Side-chain edits in a nanobody designed against a DUF3024 domain-containing protein

The target was a DUF3024 domain-containing protein from Intrasporangiaceae, possibly a single domain of it: MGGRSVTVCETRAPWNGEGSWTHQPIAQLRYQPDEGRWTLHWADRNSRWHEYHEGGIFTGSAAELLAELEEDPTSIFWG

The starting nanobody, numbered sequentially like the target rather than by an antibody scheme: QVQLQESGGGLVQAGGSLRLSCAASGSTDHIIAMGWYRQAPGKLRELVAAIYKYGRIRYADSVKGRFTISRDNAKNTVYLQMNSLKAEDTAVYYCNARDFYDNTLYIYWGQGTQVTVSS

Every structure and binding outcome here was computed, and nothing was measured.

Candidate 1. According to the structural model, R58H/R98K/L105D/Y108W decreased binding relative to the template, the best design so far and here the starting nanobody. The variant could not be placed reliably. In the template, Arg58 (CDR2) formed salt bridges with target Glu70 and Glu71, and Arg98 (CDR3) with Glu70. Leu105 lay against target Val8, and Tyr108 against target Thr11 and Trp21. Putting a charged aspartate beside a valine may have been costly, but no edit was isolated.

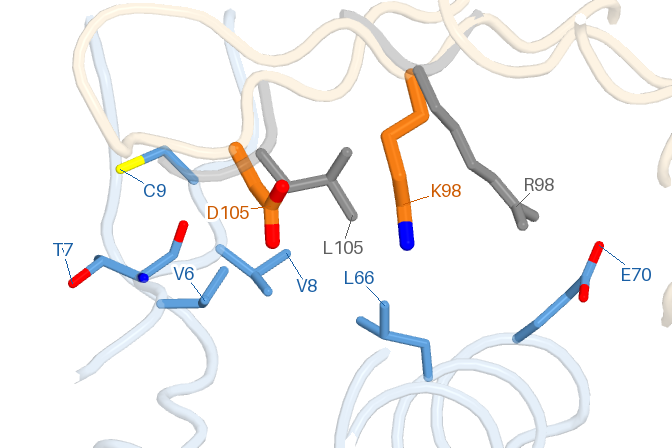
L105D and R98K laid onto the template's pose near target Val8, Leu66 and Glu70, with old side chains gray, new ones orange and target residues blue. Each close-up shows one of several predicted models, with close polar atoms joined by dashes; the text counts only contacts that most of the models share.

Candidate 2. R98Y was evaluated alone and was predicted to bind about as strongly as the template, which was kept. Tyr98 replaced the salt bridge to target Glu70 with a hydrogen bond and also reached target Leu66, while a few peripheral contacts shifted. Added nonpolar contact may have compensated for the lost charge pairing.

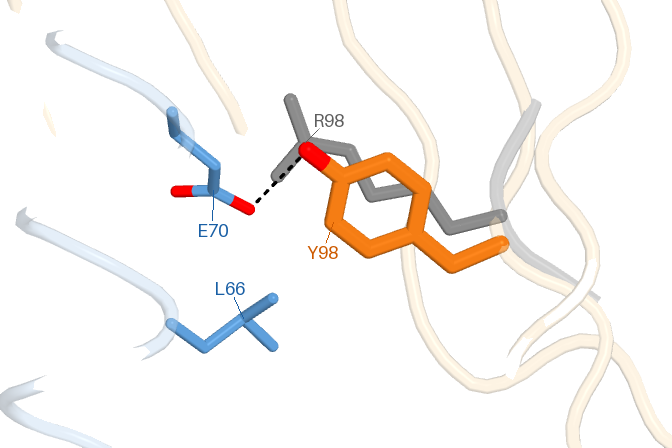
R98Y with target Leu66 and Glu70.

Candidate 3. The K53R/N103G/T104I/I107M variant was expected to bind less tightly than the template, and its position on the target was uncertain. Binder Lys53 had made no lasting contact, but Asn103 and Thr104 had engaged target Thr7. Ile107 had formed backbone hydrogen bonds with target Cys9 and Thr11 and leaned on Val8, Cys9 and Trp78. Flexible glycine and methionine might have loosened this pairing between CDR3 and a target strand.

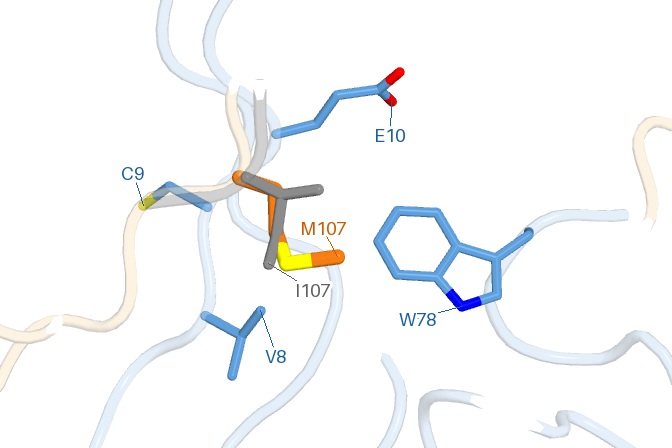
I107M with target Val8, Cys9, Glu10 and Trp78.

Candidate 4. The predicted consequence of Y106H was weakened binding. Tyr106 of CDR3 had rested against target Cys9 and His23, and the smaller, more polar histidine may have covered that surface less well. No dependable complex emerged to confirm this.

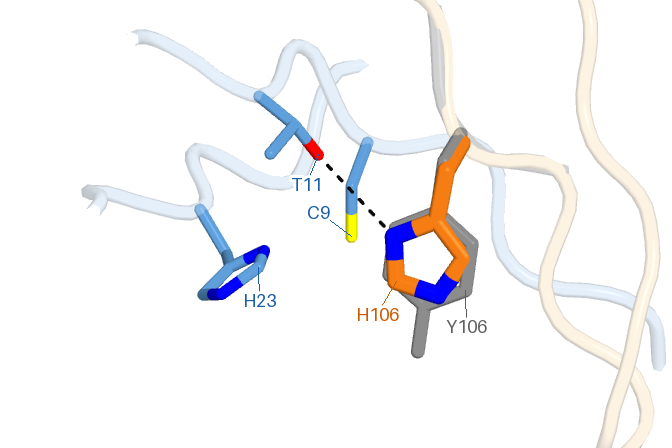
Y106H with target Cys9, Thr11 and His23.

Candidate 5. The A50S variant was built from the template and was predicted to be the stronger binder. Ala50 in CDR2 had only grazed target Glu70, whereas serine donated a hydrogen bond to it. Binder Tyr52 lost its own bond to that glutamate, and Thr104 gained contact with target Cys9. A small hydroxyl plausibly suited the nearby carboxylate better than a methyl group did. This design became the template.

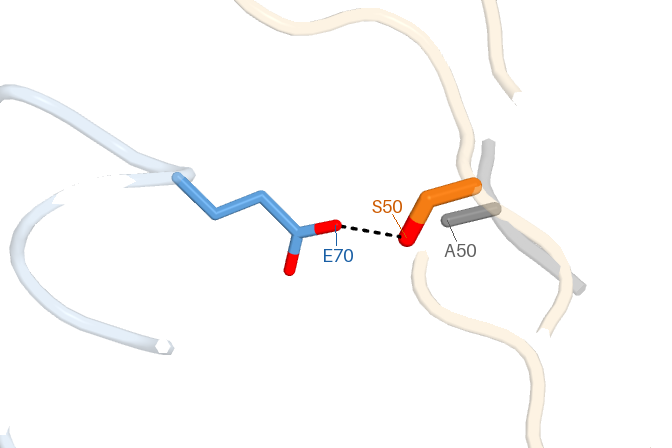
A50S with target Glu70.

Candidate 6. For the F100H variant, modelled binding deteriorated. Phe100 in CDR3 had brushed target Val6, but histidine made no consistent contact, and binder Thr104 slipped off target Thr7. So light a contact hardly explained the loss, although a more polar ring may have suited this part of the loop poorly.

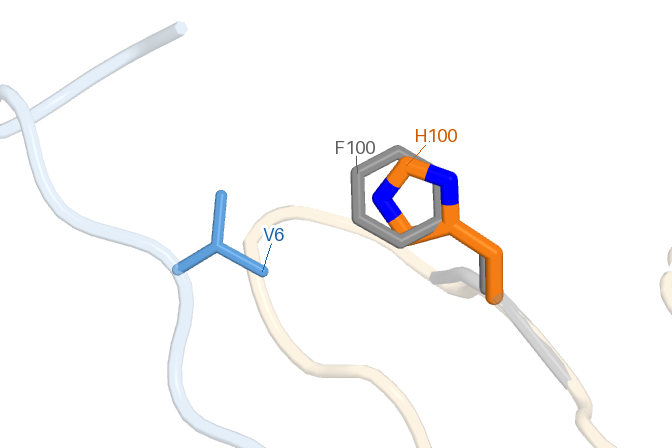
F100H with target Val6.

Candidate 7. According to the model, Y52R left binding essentially unaffected and was not carried forward. Tyr52 in CDR2 had been only marginally in touch with target Glu70 in this template, and arginine found no steady partner. Placing a positive charge near an acidic residue did not guarantee a salt bridge.

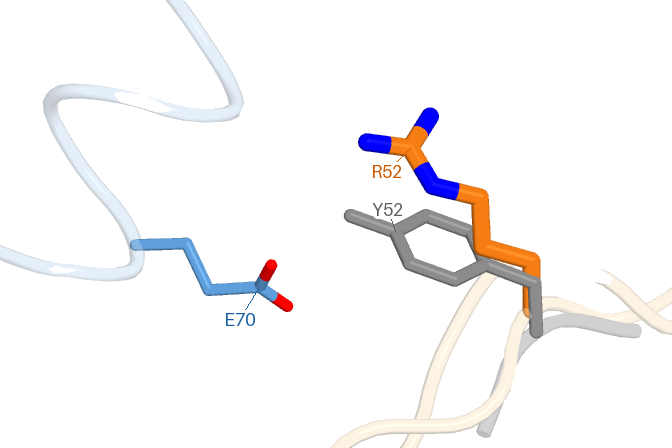
Y52R with target Glu70.

Candidate 8. Y106R was evaluated next and was predicted to bind more weakly than the template. Tyr106 had skimmed target Cys9, Thr11 and His23 in this template. Arginine kept only faint contact with Cys9 and Thr11, and binder Thr104 lost its hold on target Thr7 and Cys9. As with histidine, replacing the tyrosine with a basic side chain seemed to unsettle the loop.

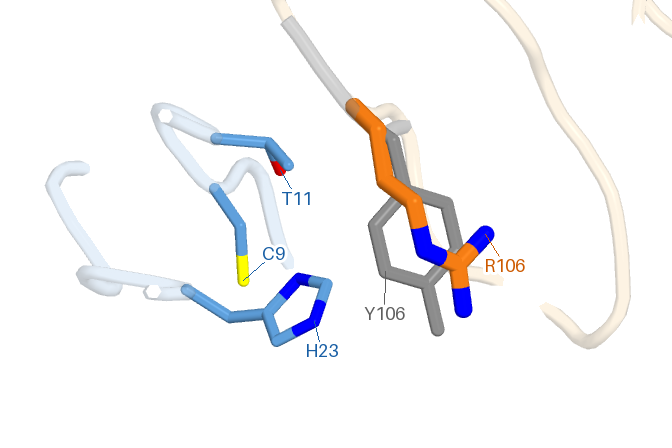
Y106R with target Cys9, Thr11 and His23.

Candidate 9. The S50A/T104I/Y106D/I107R variant was expected to bind far less tightly than the template, and no trustworthy binding mode was found. The edits removed the hydroxyl that bonded to target Glu70, changed the threonine lying on target Thr7 and Cys9, and put charges at binder positions 106 and 107. Arginine seemed a poor match for the nonpolar Val8, Cys9 and Trp78 surface that Ile107 had covered, though its share of the loss was unknown.

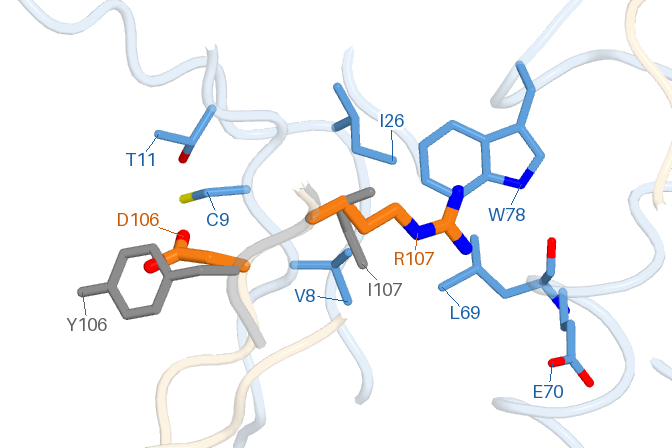
I107R and Y106D laid onto the template's pose near target Val8, Cys9, Thr11 and Trp78.

Candidate 10. The computed consequence of F100Y was preserved binding, so the template stood. Tyrosine settled against target Val6 more firmly than phenylalanine had, without a clear benefit. Set beside the histidine result, this suggested that a largely hydrophobic side chain mattered more here than the contact itself.

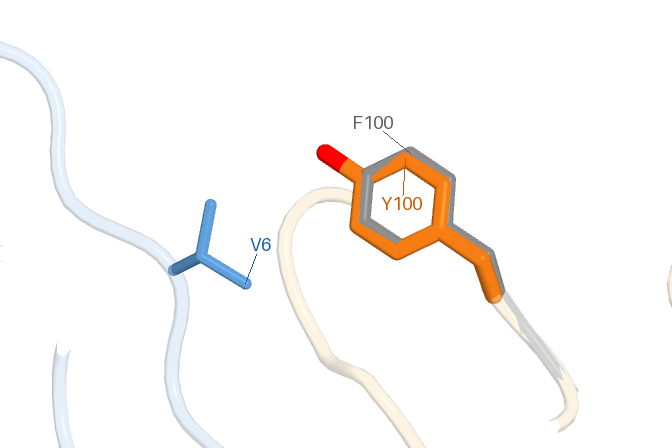
F100Y with target Val6.

Candidate 11. The D29S variant, built from the template, was predicted to be neither stronger nor weaker and was set aside. This CDR1 position made no sustained contact with the target as either aspartate or serine, consistent with its charge mattering little.

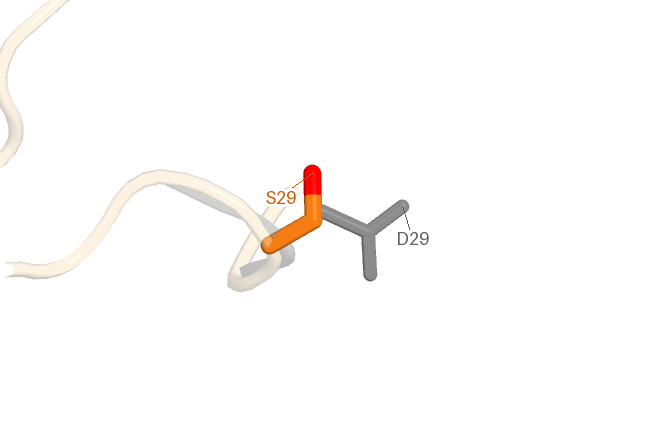
D29S, with no target residue close enough to be drawn.

Candidate 12. For the I107V variant, predicted binding improved. Valine kept the backbone hydrogen bonds to target Cys9 and Thr11 and the contact with Trp78, but no longer pressed against Val8 and Cys9. Binder Thr104 also left target Thr7. These losses did not explain the gain, though a shorter β-branched side chain may have fitted the strand pairing more comfortably. The design became the template.

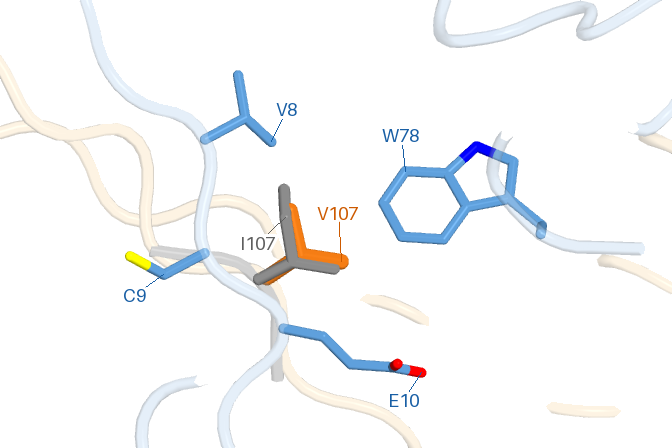
I107V with target Val8, Cys9, Glu10 and Trp78.

Candidate 13. According to the structural model, Y52E/R98Y/F100L/L105I increased binding. Tyr98 gave up arginine's salt bridge but lay against target Leu66, Glu70 and Trp78 and hydrogen-bonded to Trp78. Ile105 kept the backbone bonds to target Thr7 and Cys9 and extended its nonpolar contact from Val8 to Val6, while Leu100 made no steady contact.

There were apparent costs as well. Tyr52 had again been bonded to target Glu70, and Glu52 instead brought a like charge near it. Binder Ser50 and Leu47 also lost their hold on that residue. Better hydrophobic contact may have outweighed these changes, but no single edit could be credited, and R98Y alone had been neutral earlier. All four entered the template.

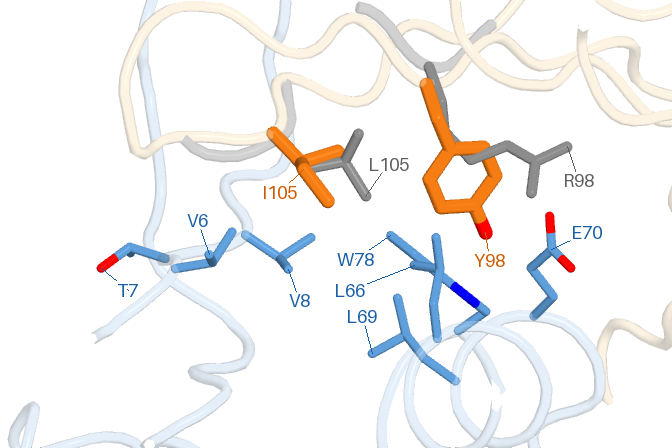
L105I and R98Y with target Val6, Val8, Leu66, Glu70 and Trp78.

Candidate 14. On evaluation, R58I was predicted to bind about as strongly as the template and was not retained. Isoleucine lost the salt bridge to target Glu71, stayed against Ala67 and added contact with Glu70. Binder Ser50 regained its hydrogen bond to Glu70, Glu52 touched the same residue, and Arg45 bonded to the backbone of target Trp78. The salt bridge appeared to be replaceable.

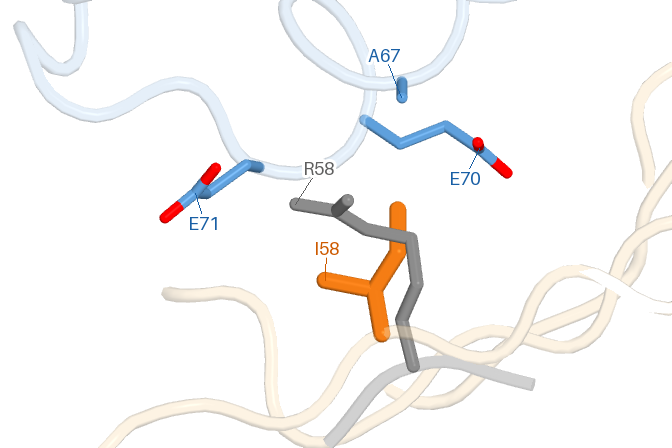
R58I with target Ala67, Glu70 and Glu71.

Candidate 15. The A33G/S50A/I105L/V107I variant was expected to bind far less tightly than the template. Binder positions 33 and 50 had been only in fleeting contact with target Glu70. Leu105 exchanged target Val6 for Leu66, Ile107 reached target Val8 again, and Tyr98 lost both its hydrogen bond and its nonpolar contact with target Trp78. A new salt bridge from binder Arg45 to target Glu10 did not rescue the design. The reshaped side chains at 105 and 107 may have displaced the tyrosine, although neither was isolated here.

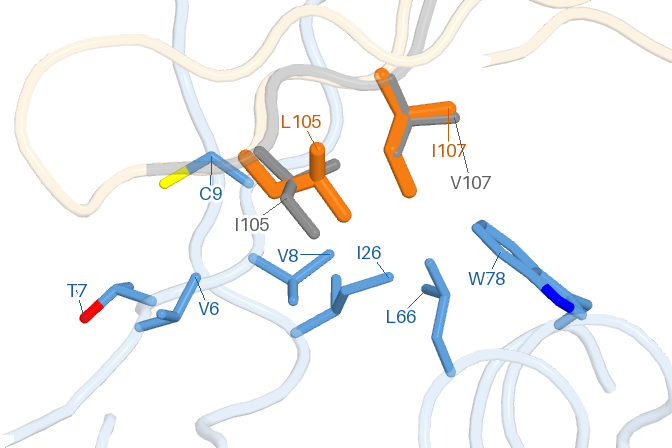
V107I and I105L with target Val6, Val8, Leu66 and Trp78.

Candidate 16. The predicted consequence of S50T/R56E/Y98W/Y106D was preserved binding, and the template was kept. Thr50, like serine, only grazed target Glu70, and position 56 stayed out of contact. Trp98 lay against target Leu69, Glu70 and Trp78 without tyrosine's hydrogen bond, while binder Tyr37 lost contact with Trp78. Asp106 replaced a ring resting on target His23 with hydrogen bonds to Thr11 and His23. Aspartate could thus be accommodated where histidine and arginine had fared poorly, although gains and losses among the edits may have cancelled.

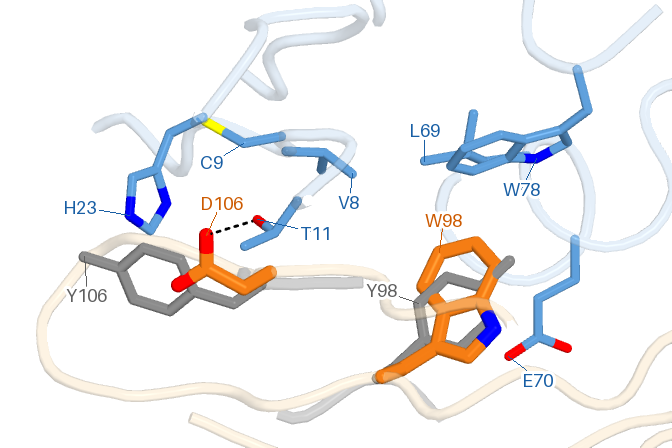
Y98W and Y106D with target Thr11, His23, Leu69, Glu70 and Trp78.

Candidate 17. The Y54D variant was built from the template and was computed to be the stronger binder. Neither tyrosine nor aspartate at this CDR2 position made lasting contact with the target, but binder Ser50 recovered its hydrogen bond to target Glu70. That bond had also returned with R58I without a gain, so the contacts did not fully explain the result. An indirect effect on the loop's shape was possible. This design became the template.

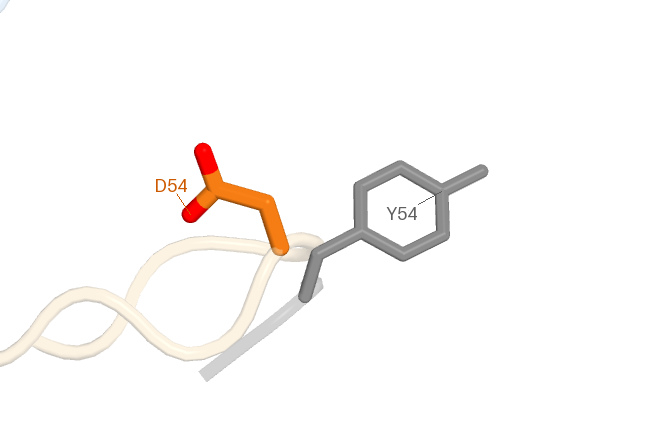
Y54D, with no target residue close enough to be drawn.

Candidate 18. For the E52Y/Y98R/I105L/V107I variant, predicted binding deteriorated sharply. Tyr52 restored a hydrogen bond to target Glu70 and Arg98 a salt bridge, but position 98 lost target Leu66 and Trp78. Leu105 no longer reached target Val6, and Ile107 again pressed on target Val8 and Cys9. The polar bonds apparently could not make up for the altered hydrophobic fit. Candidate 15 had shared I105L/V107I and a large loss, which cast suspicion on that pair without proving it responsible.

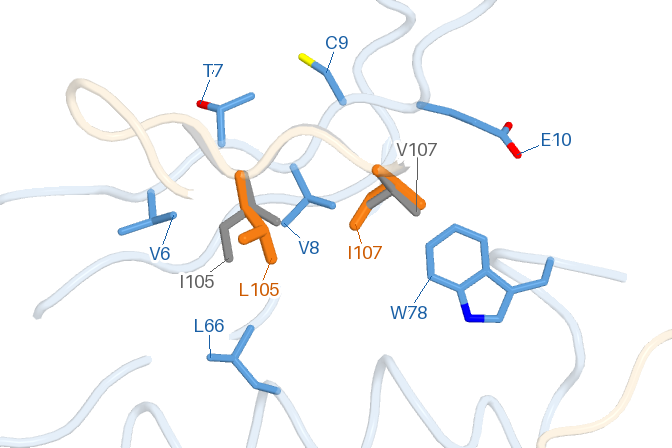
V107I and I105L with target Val6, Val8, Cys9 and Trp78.

The best design overall was candidate 17, carrying A50S/Y52E/Y54D/R98Y/F100L/L105I/I107V. It was predicted to bind far better than the starting nanobody, with a confidently modelled interface.

Its sequence was: QVQLQESGGGLVQAGGSLRLSCAASGSTDHIIAMGWYRQAPGKLRELVASIEKDGRIRYADSVKGRFTISRDNAKNTVYLQMNSLKAEDTAVYYCNAYDLYDNTIYVYWGQGTQVTVSS

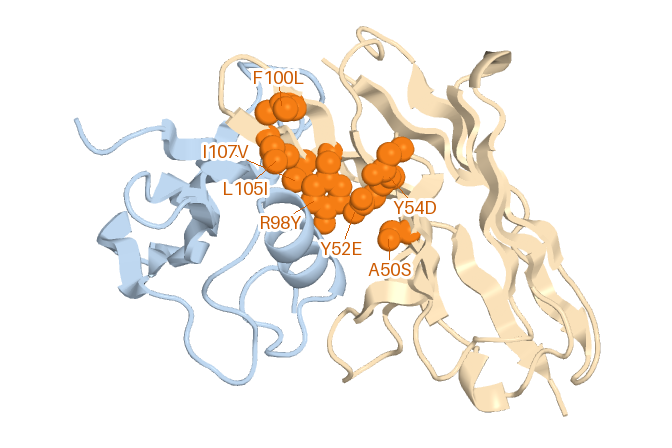
The final complex, with the target pale blue, the binder pale orange and side chains that differ from the start as orange spheres.

The predictions favored a binder that paired its CDR3 backbone with the target strand at Thr7, Cys9 and Thr11, through binder positions 103, 105 and 107. The preferred side chains there were nonpolar and β-branched: valine at 107 against target Trp78 and, on evidence from combined edits only, isoleucine at 105 against target Val6 and Val8. Position 98 accommodated a large aromatic between the target's helix and Trp78, and position 50 favored a small hydroxyl near target Glu70. Framework residues completed the interface, with Tyr37 bonding to the backbone of target Glu70, Arg45 to that of Trp78, and Trp109 to Glu10, while CDR3 Tyr108 covered target Thr11 and Trp21.

The salt bridges from binder positions 58 and 98 to the target's helical glutamates appeared dispensable, and aspartate at 54 helped for reasons that remained unclear. The predictions argued against histidine at 100, histidine or arginine at 106 and, less directly, charged side chains at 105 or 107 or a return to Leu105 and Ile107 together.